The target was the Fe-S cluster assembly iron-binding protein IscA from Negativicutes, and the binder was an antibody Fv.

Target sequence: MNIIIEPDARNYIMKKNKDKAITVTIARRPGGCCGGGCELQLPSVRLGIDPEKVQIYPKAVVEGINVYYVGDVAQRFKTVSVKLEKLLFLKKLIAAGK

Starting binder: VH: QVQLKESGPGLVAPSQSLSITCTVSGFSLTDDFDNWVRQPPGKGLEWLGMIEGDGDTYYNSALKSRLSISKDNSKSQVFLKMNSLHTDDTARYYCARIDASSSEYWGQGTTLTVSS VL: DIQMTQSPASLSASVGETVTITCRASGNIDDELAWYQQKQGKSPQLLVYYADKLMDGVPSRFSGSGSGTQYSLKINSLQPEDFGSYYCQHPDEEYSTFGGGTKLEIK

Structure prediction before any mutation:
């Protein structure tokens, strides 16, 4: 799995989190098939680490950022990119996969 | 034209639990950030927590052990639960939404009184 | 967590005066600061975001300024509708903090 962290996102992580870490998981969203009841599975990112999962999750180091991820992320996506989105005055890390 | 309205019990005894519902109407189809804020009588604003479109939650660290925020997208509702109420929890409780169009919306608030 | 110290807590002024409200953060917040107005009996209303950007419809007599740890809201030519309470906020993805508020009263 290739992990890309955009410069603004990297700077944000370095400023906001003492562990210089992010956690990547799978989010479920409505859609992806007709008739309902199906969910799209997309990467999701959270600032920091889950202390209960730090010994379980695989870890990658990308440009000085500690990237923890649920194992399914590597099975589902060849590339995960992490970007910083601004929504009014709120900044949020977002993830995208292919 | 997004509108938010809080509804709750009004009066609750100490040590009981609070449940407040924020109902959202006139809704945008984008992912949104829903916040809870309270204001004790004659005092300032206190942020309680937030829930994101994907269900991730964040809480005021001083209150985290007593708070739970959840949502039901099919009903366009956001819920605030608070356990082990104290008289100090007497306040007006607001929900607020930031949407992807870079707008912010506040409900009118609902008053909670914690008294024997 | 960042703490916000807002001053003054209370301010009396006459219509036509210019007032300034200040907010100090316990650490660098990099212009991530909002200002709210709350008129009595009403919900808070966002006036300024990113320290100096006015929301649409906010009169130009309002202005925000500052950087780093010190920020200000200035109201020129105070109008009767400007009386109420004002709050600064550091909106953060994981934790949001309001200042203690400033009650602006007519003299």

The site comprised helical residues Tyr12, Lys15 and Lys16, strand residues Arg29, Ser44, Arg46 and Leu47, and the stretch from Glu85 to Lys92, in which Leu88 and Phe89 occupied a loop. Binder residues are labelled heavy or light and numbered sequentially along each chain; unlabelled residues belong to the target. All structures were computed, and all binding outcomes are predictions drawn from them, not measurements. Each design was compared with the parent sequence, the best one up to that point.

Design 1 combined heavy Asp31Ser and Asp32Tyr and gave a predicted loss. Heavy Asp31 had formed a salt bridge with Arg29, which serine cannot make, while heavy Asp32 had no stable contact. The complex could not be modelled reliably, so the cause remained uncertain.

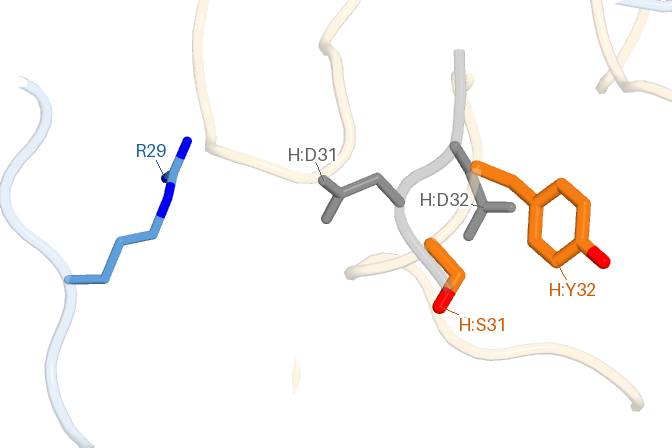
Heavy Asp31Ser and Asp32Tyr with Arg29, showing old side chains in gray, new ones in orange and target residues in blue. The close-ups each come from a single predicted structure, whose polar contacts are dashed; the text counts only contacts that most of the models share.

In design 2, heavy Asp31Ala and Phe33Trp were predicted to be harmless, and the parent sequence was kept. The tryptophan lay against Leu87, Leu90 and Lys92, as the phenylalanine had. Alanine gave up the Arg29 salt bridge, but heavy Asp54 gained one with Lys92, possibly compensating.

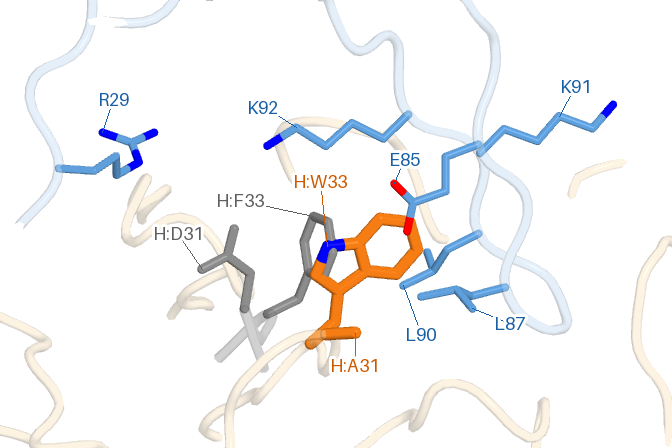
Heavy Phe33Trp and Asp31Ala with Arg29, Leu87, Leu90 and Lys92.

Heavy Tyr58Phe with light Tyr50Arg, design 3, was disfavored by the calculation, and no dependable pose emerged. The heavy tyrosine had rested on Arg46, and the light one on Phe89 and Lys91. Replacing an aromatic ring with a positive charge beside Lys91 was a plausible cause.

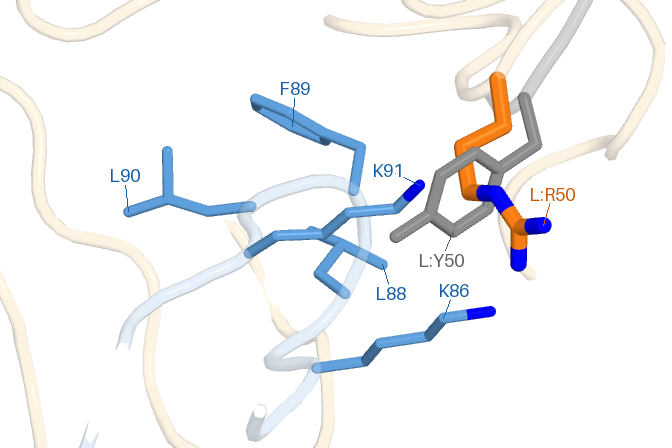
Light Tyr50Arg, superposed on the parent pose, with Phe89 and Lys91.

Design 4 introduced heavy Glu52Asp and Ala100Ser, for a large predicted gain, and became the parent sequence. The shorter acid kept its packing and salt bridge with Lys92, and the serine, like the alanine, only grazed Leu87. Heavy Asp54 gained packing against Ala27 and Ser44, and light Glu93 against Tyr12. This suggested a closer fit, although the mutated residues' own contacts did not explain the gain.

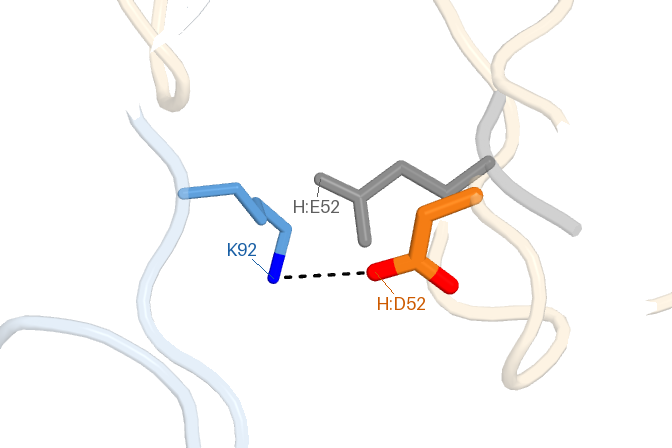
Heavy Glu52Asp with Lys92.

For heavy Tyr58Phe and Ser102Asp in design 5, the predicted effect was negative. The new aspartate added a hydrogen bond to the Leu88 backbone, but the phenylalanine lost the tyrosine's contacts with Arg46 and Lys92. Salt bridges from heavy Asp31 to Arg29 and heavy Asp52 to Lys92 also disappeared, apparently outweighing those formed elsewhere.

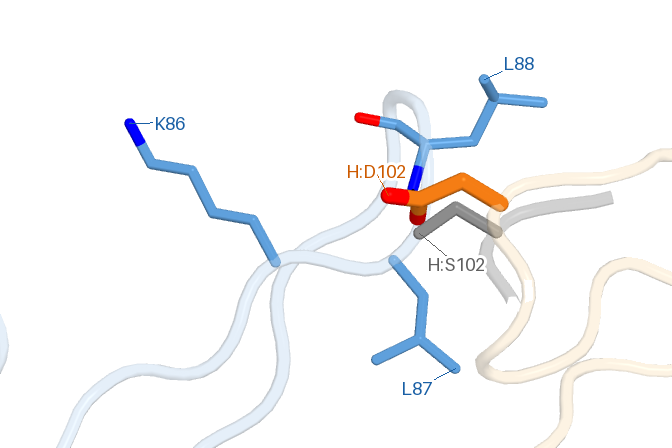
Heavy Ser102Asp with Lys86, Leu87 and Leu88.

Design 6 carried heavy Thr57Trp and Ser102Tyr with light Glu93Trp and Glu94Val, and the modelled interface deteriorated sharply. Heavy position 57 kept its backbone hydrogen bond to Arg46, and light position 94 stayed on Leu47. Light Trp93 spread over a wider surface but lost the glutamate's hydrogen bonds to Tyr12 and the Leu93 backbone, while heavy Tyr102 scarcely reached Leu88. Neighbouring residues lost packing on Leu87, Leu88 and Leu90, suggesting that the added bulk disturbed the hydrophobic centre.

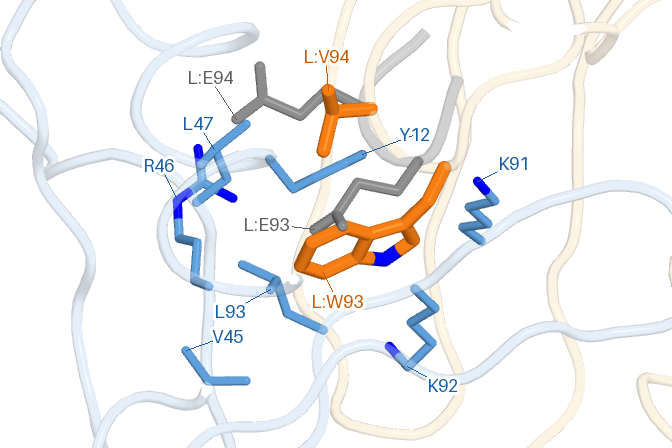
Light Glu93Trp and Glu94Val with Tyr12, Arg46, Leu47, Lys92 and Leu93.

In design 7, heavy Asp31Arg and Ser102Asp with light Glu93Ile and Glu94Arg produced a predicted gain, and all four were carried forward. The charge reversal at heavy position 31 exchanged the Arg29 salt bridge for packing and a salt bridge with Glu85. Heavy Asp102 again bonded to the Leu88 backbone, and heavy Asp54 and Asp56 both paired with Lys92. These additions probably outweighed the loss of hydrogen bonds at light Ile93, which still touched Lys92, and the like charge that light Arg94 brought near Lys16.

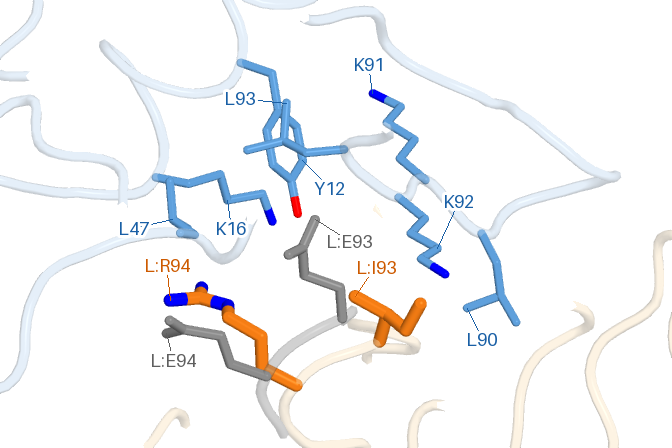
Light Glu93Ile and Glu94Arg with Tyr12, Lys16, Leu47 and Lys92.

Heavy Arg31Gly and light Glu32Ser, design 8, were predicted to be very harmful. The pair removed the charges that had bridged to Glu85 on one side and to Lys16 and Lys91 on the other. With no reliable pose, neither mutation could be singled out.

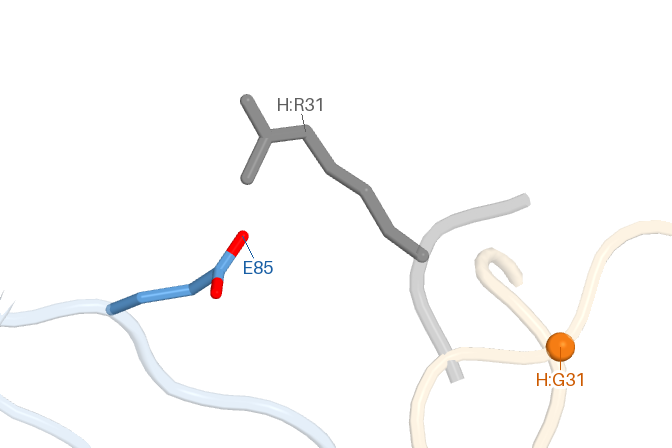
Heavy Arg31Gly, superposed on the parent pose, with Glu85.

With heavy Tyr58Phe and light Ser96Ile in design 9, the modelled interface improved, and this became the parent sequence. The phenylalanine kept the tyrosine's contact with Arg46 and also reached Lys92. The isoleucine packed against Leu90, where serine had made no lasting contact. Since heavy Tyr58Phe had also appeared in two disfavored designs, the added hydrophobic contact was the likelier contributor, although it was not tested alone.

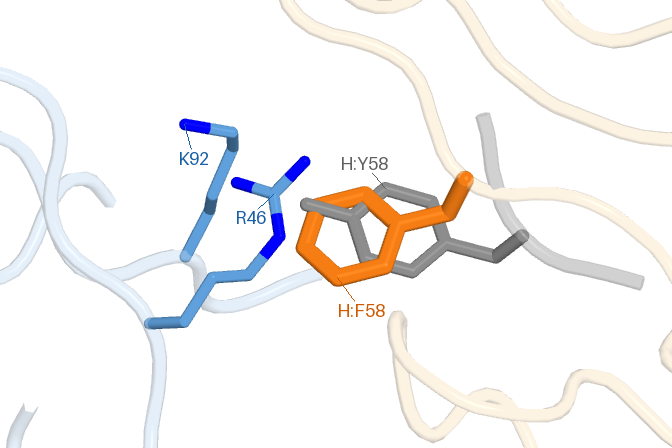
Heavy Tyr58Phe with Arg46 and Lys92.

Design 10 combined heavy Leu29Ala and Glu104Leu with light Met55Tyr and Ile93Val; the predicted effect was neutral, and none was retained. The two heavy positions had little or no target contact before or after. Light Tyr55 and Val93 preserved the packing on Leu88 and Leu90, respectively, consistent with tolerance of similar nonpolar surfaces there.

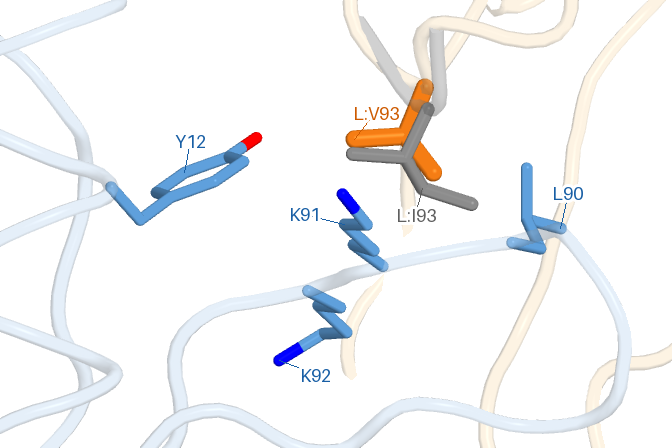
Light Ile93Val with Tyr12, Leu90, Lys91 and Lys92.

Heavy Asp32Tyr and Ser101Asp in design 11 led to a large predicted loss and an unresolved binding mode. Heavy Asp32 had only brushed Leu87, and heavy Ser101 had no persistent contact, so direct interactions did not account for the result.

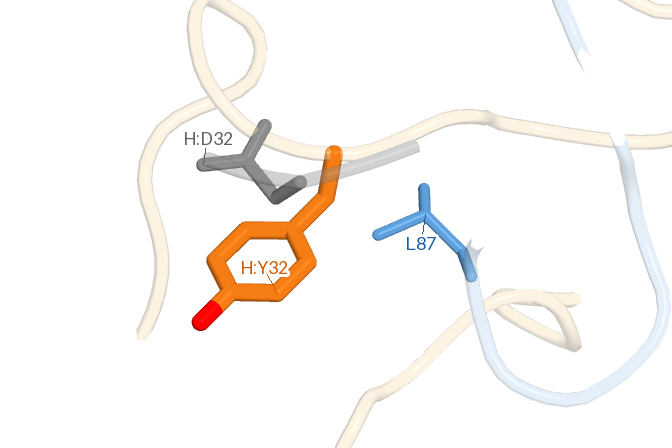
Heavy Asp32Tyr with Leu87.

Design 12, with heavy Asp54Thr and Ser100Gly and light Tyr50Pro and Pro91Thr, was strongly disfavored by the calculation and could not be placed with confidence. In the parent sequence, heavy Asp54 made a backbone hydrogen bond to Arg29 and heavy Ser100 grazed Leu87. Both light residues packed against Phe89, and light Tyr50 also bonded to the Leu88 backbone. Removing that ring and relocating a proline may have disrupted the pocket for Phe89.

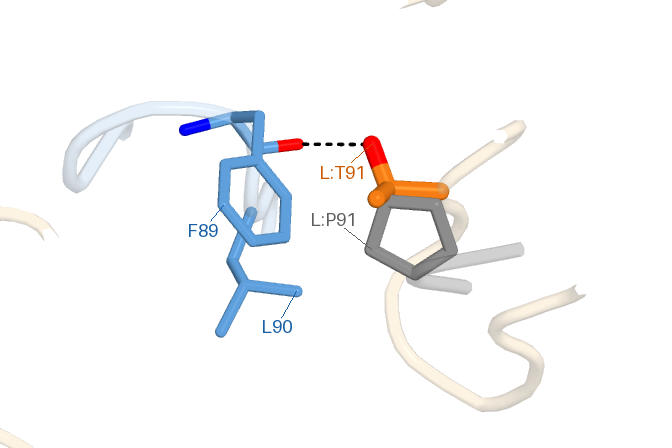
Light Pro91Thr with Phe89 and Leu90.

In design 13, heavy Asp32Gly and Asp99Tyr with light Tyr49Val and Ile93Arg had a strongly negative predicted effect, again without a trustworthy pose. The two aspartates had made only marginal contact with Leu87. Light Tyr49 had covered Leu88 and Phe89, and light Ile93 had packed on Leu90, so a smaller side chain at the former and a positive charge at the latter were both possible causes.

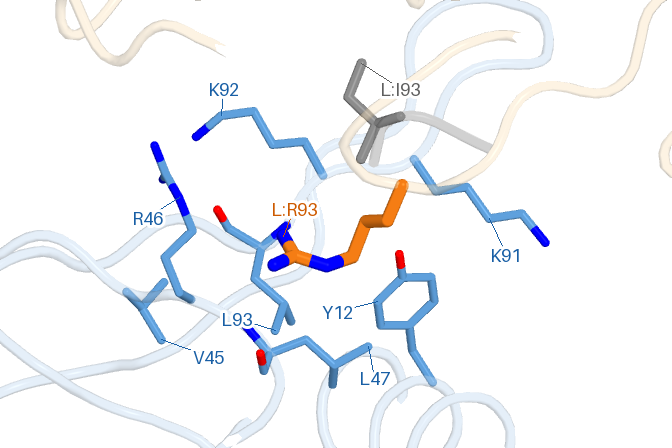
Light Ile93Arg, superposed on the parent pose, with Tyr12, Arg46, Lys91 and Lys92.

Heavy Asp32Tyr and Gly53Ser, design 14, gave a large predicted loss, with the pose left uncertain. Neither original residue had substantial target contact. Every design that replaced heavy Asp32 lacked a reliable pose, hinting that it supported the loop's shape, although it was never mutated alone.

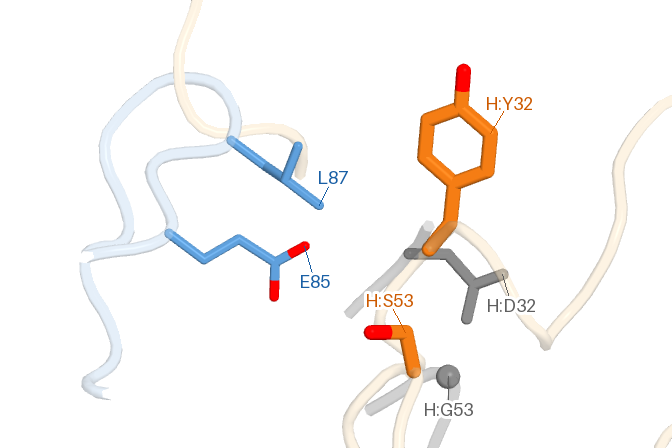
Heavy Asp32Tyr and Gly53Ser, superposed on the parent pose, with Glu85 and Leu87.

When design 15 paired light Tyr49Asn with light Ile93Val, the modelled interface deteriorated markedly. The asparagine still touched Leu88 but lost Phe89, and the valine shifted from Leu90 to Tyr12. The same valine had been tolerated in design 10, which pointed to the missing aromatic ring as the main cause.

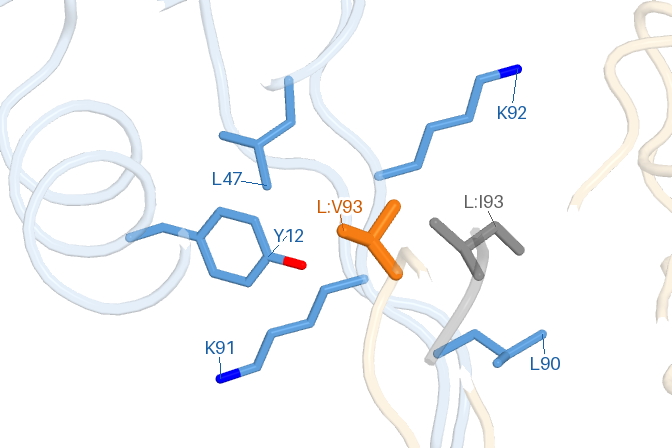
Light Ile93Val with Tyr12 and Leu90.

Design 16 contained heavy Arg31Gly and Asp52Glu, which together were predicted to be very harmful. Glycine abolished the salt bridge and packing with Glu85. The glutamate still paired with Lys92, but heavy Phe33 lost contact with Glu85 and heavy Thr57 lost its backbone hydrogen bond to Arg46. The result agreed with design 4 in suggesting that the shorter acid fitted better, though the two effects could not be separated.

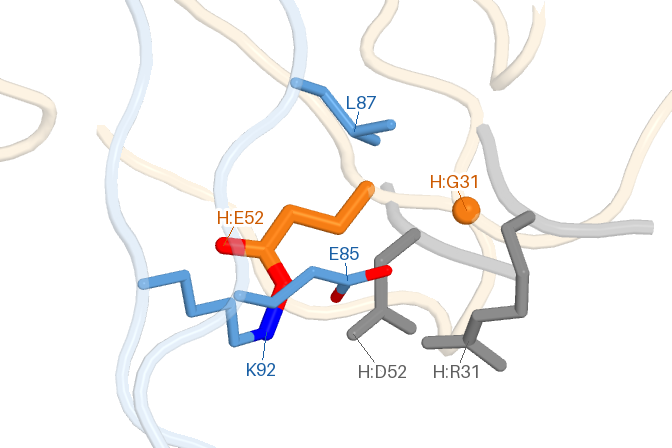
Heavy Asp52Glu and Arg31Gly with Glu85, Leu87 and Lys92.

Heavy Asp56Glu and light Asp30Leu in design 17 yielded a predicted loss. The longer acid kept its salt bridge with Lys92 but lost the one with Arg46. The leucine packed on Lys15 but could not pair with its charge. Either lost interaction could explain the result.

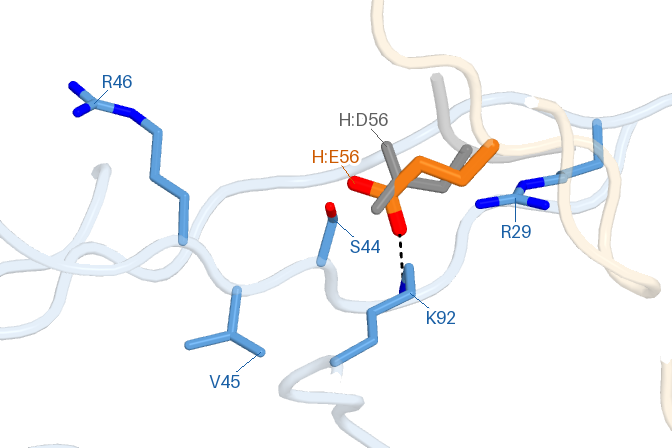
Heavy Asp56Glu with Arg46 and Lys92.

Design 9 was the best overall, with a confidently modelled interface and a large predicted gain over the start. It carried heavy Asp31Arg, Glu52Asp, Tyr58Phe, Ala100Ser and Ser102Asp, and light Glu93Ile, Glu94Arg and Ser96Ile.

Final binder: VH: QVQLKESGPGLVAPSQSLSITCTVSGFSLTRDFDNWVRQPPGKGLEWLGMIDGDGDTFYNSALKSRLSISKDNSKSQVFLKMNSLHTDDTARYYCARIDSSDSEYWGQGTTLTVSS VL: DIQMTQSPASLSASVGETVTITCRASGNIDDELAWYQQKQGKSPQLLVYYADKLMDGVPSRFSGSGSGTQYSLKINSLQPEDFGSYYCQHPDIRYITFGGGTKLEIK

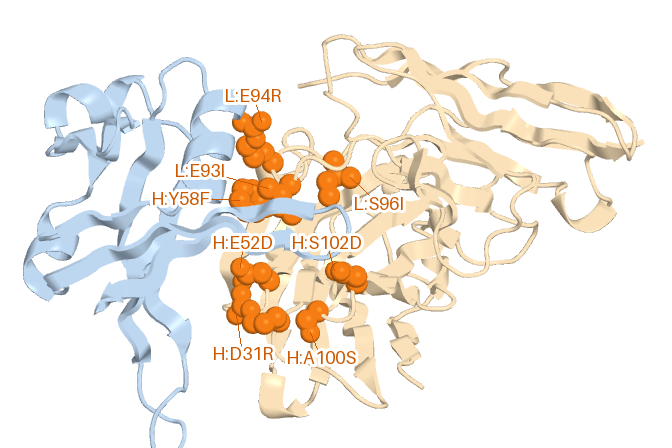
The final complex, with the target in pale blue, the binder in pale orange and side chains that differ from the start as orange spheres.

Overall, the predictions favored a hydrophobic grip on Leu87 through Leu90, surrounded by complementary charges. The grip came from aromatic rings at heavy 33 and light 49 and 50, together with heavy Ile98 and light Leu46 and Pro91, and nonpolar side chains at light 55, 93 and 96. Heavy Asp102 added a hydrogen bond to the Leu88 backbone. Around this centre, the favored designs placed aspartates at heavy 52 and 56 against Lys92 and Arg46, acids at light 30, 32 and 92 against Lys15, Lys16 and Lys91, and arginine at heavy 31 against Glu85. Mostly on the evidence of combined mutations, the predictions argued against removing the rings around Phe89, stripping the charges that paired with the target, lengthening the acids beside Lys92, adding several bulky residues at once, or replacing heavy Asp32.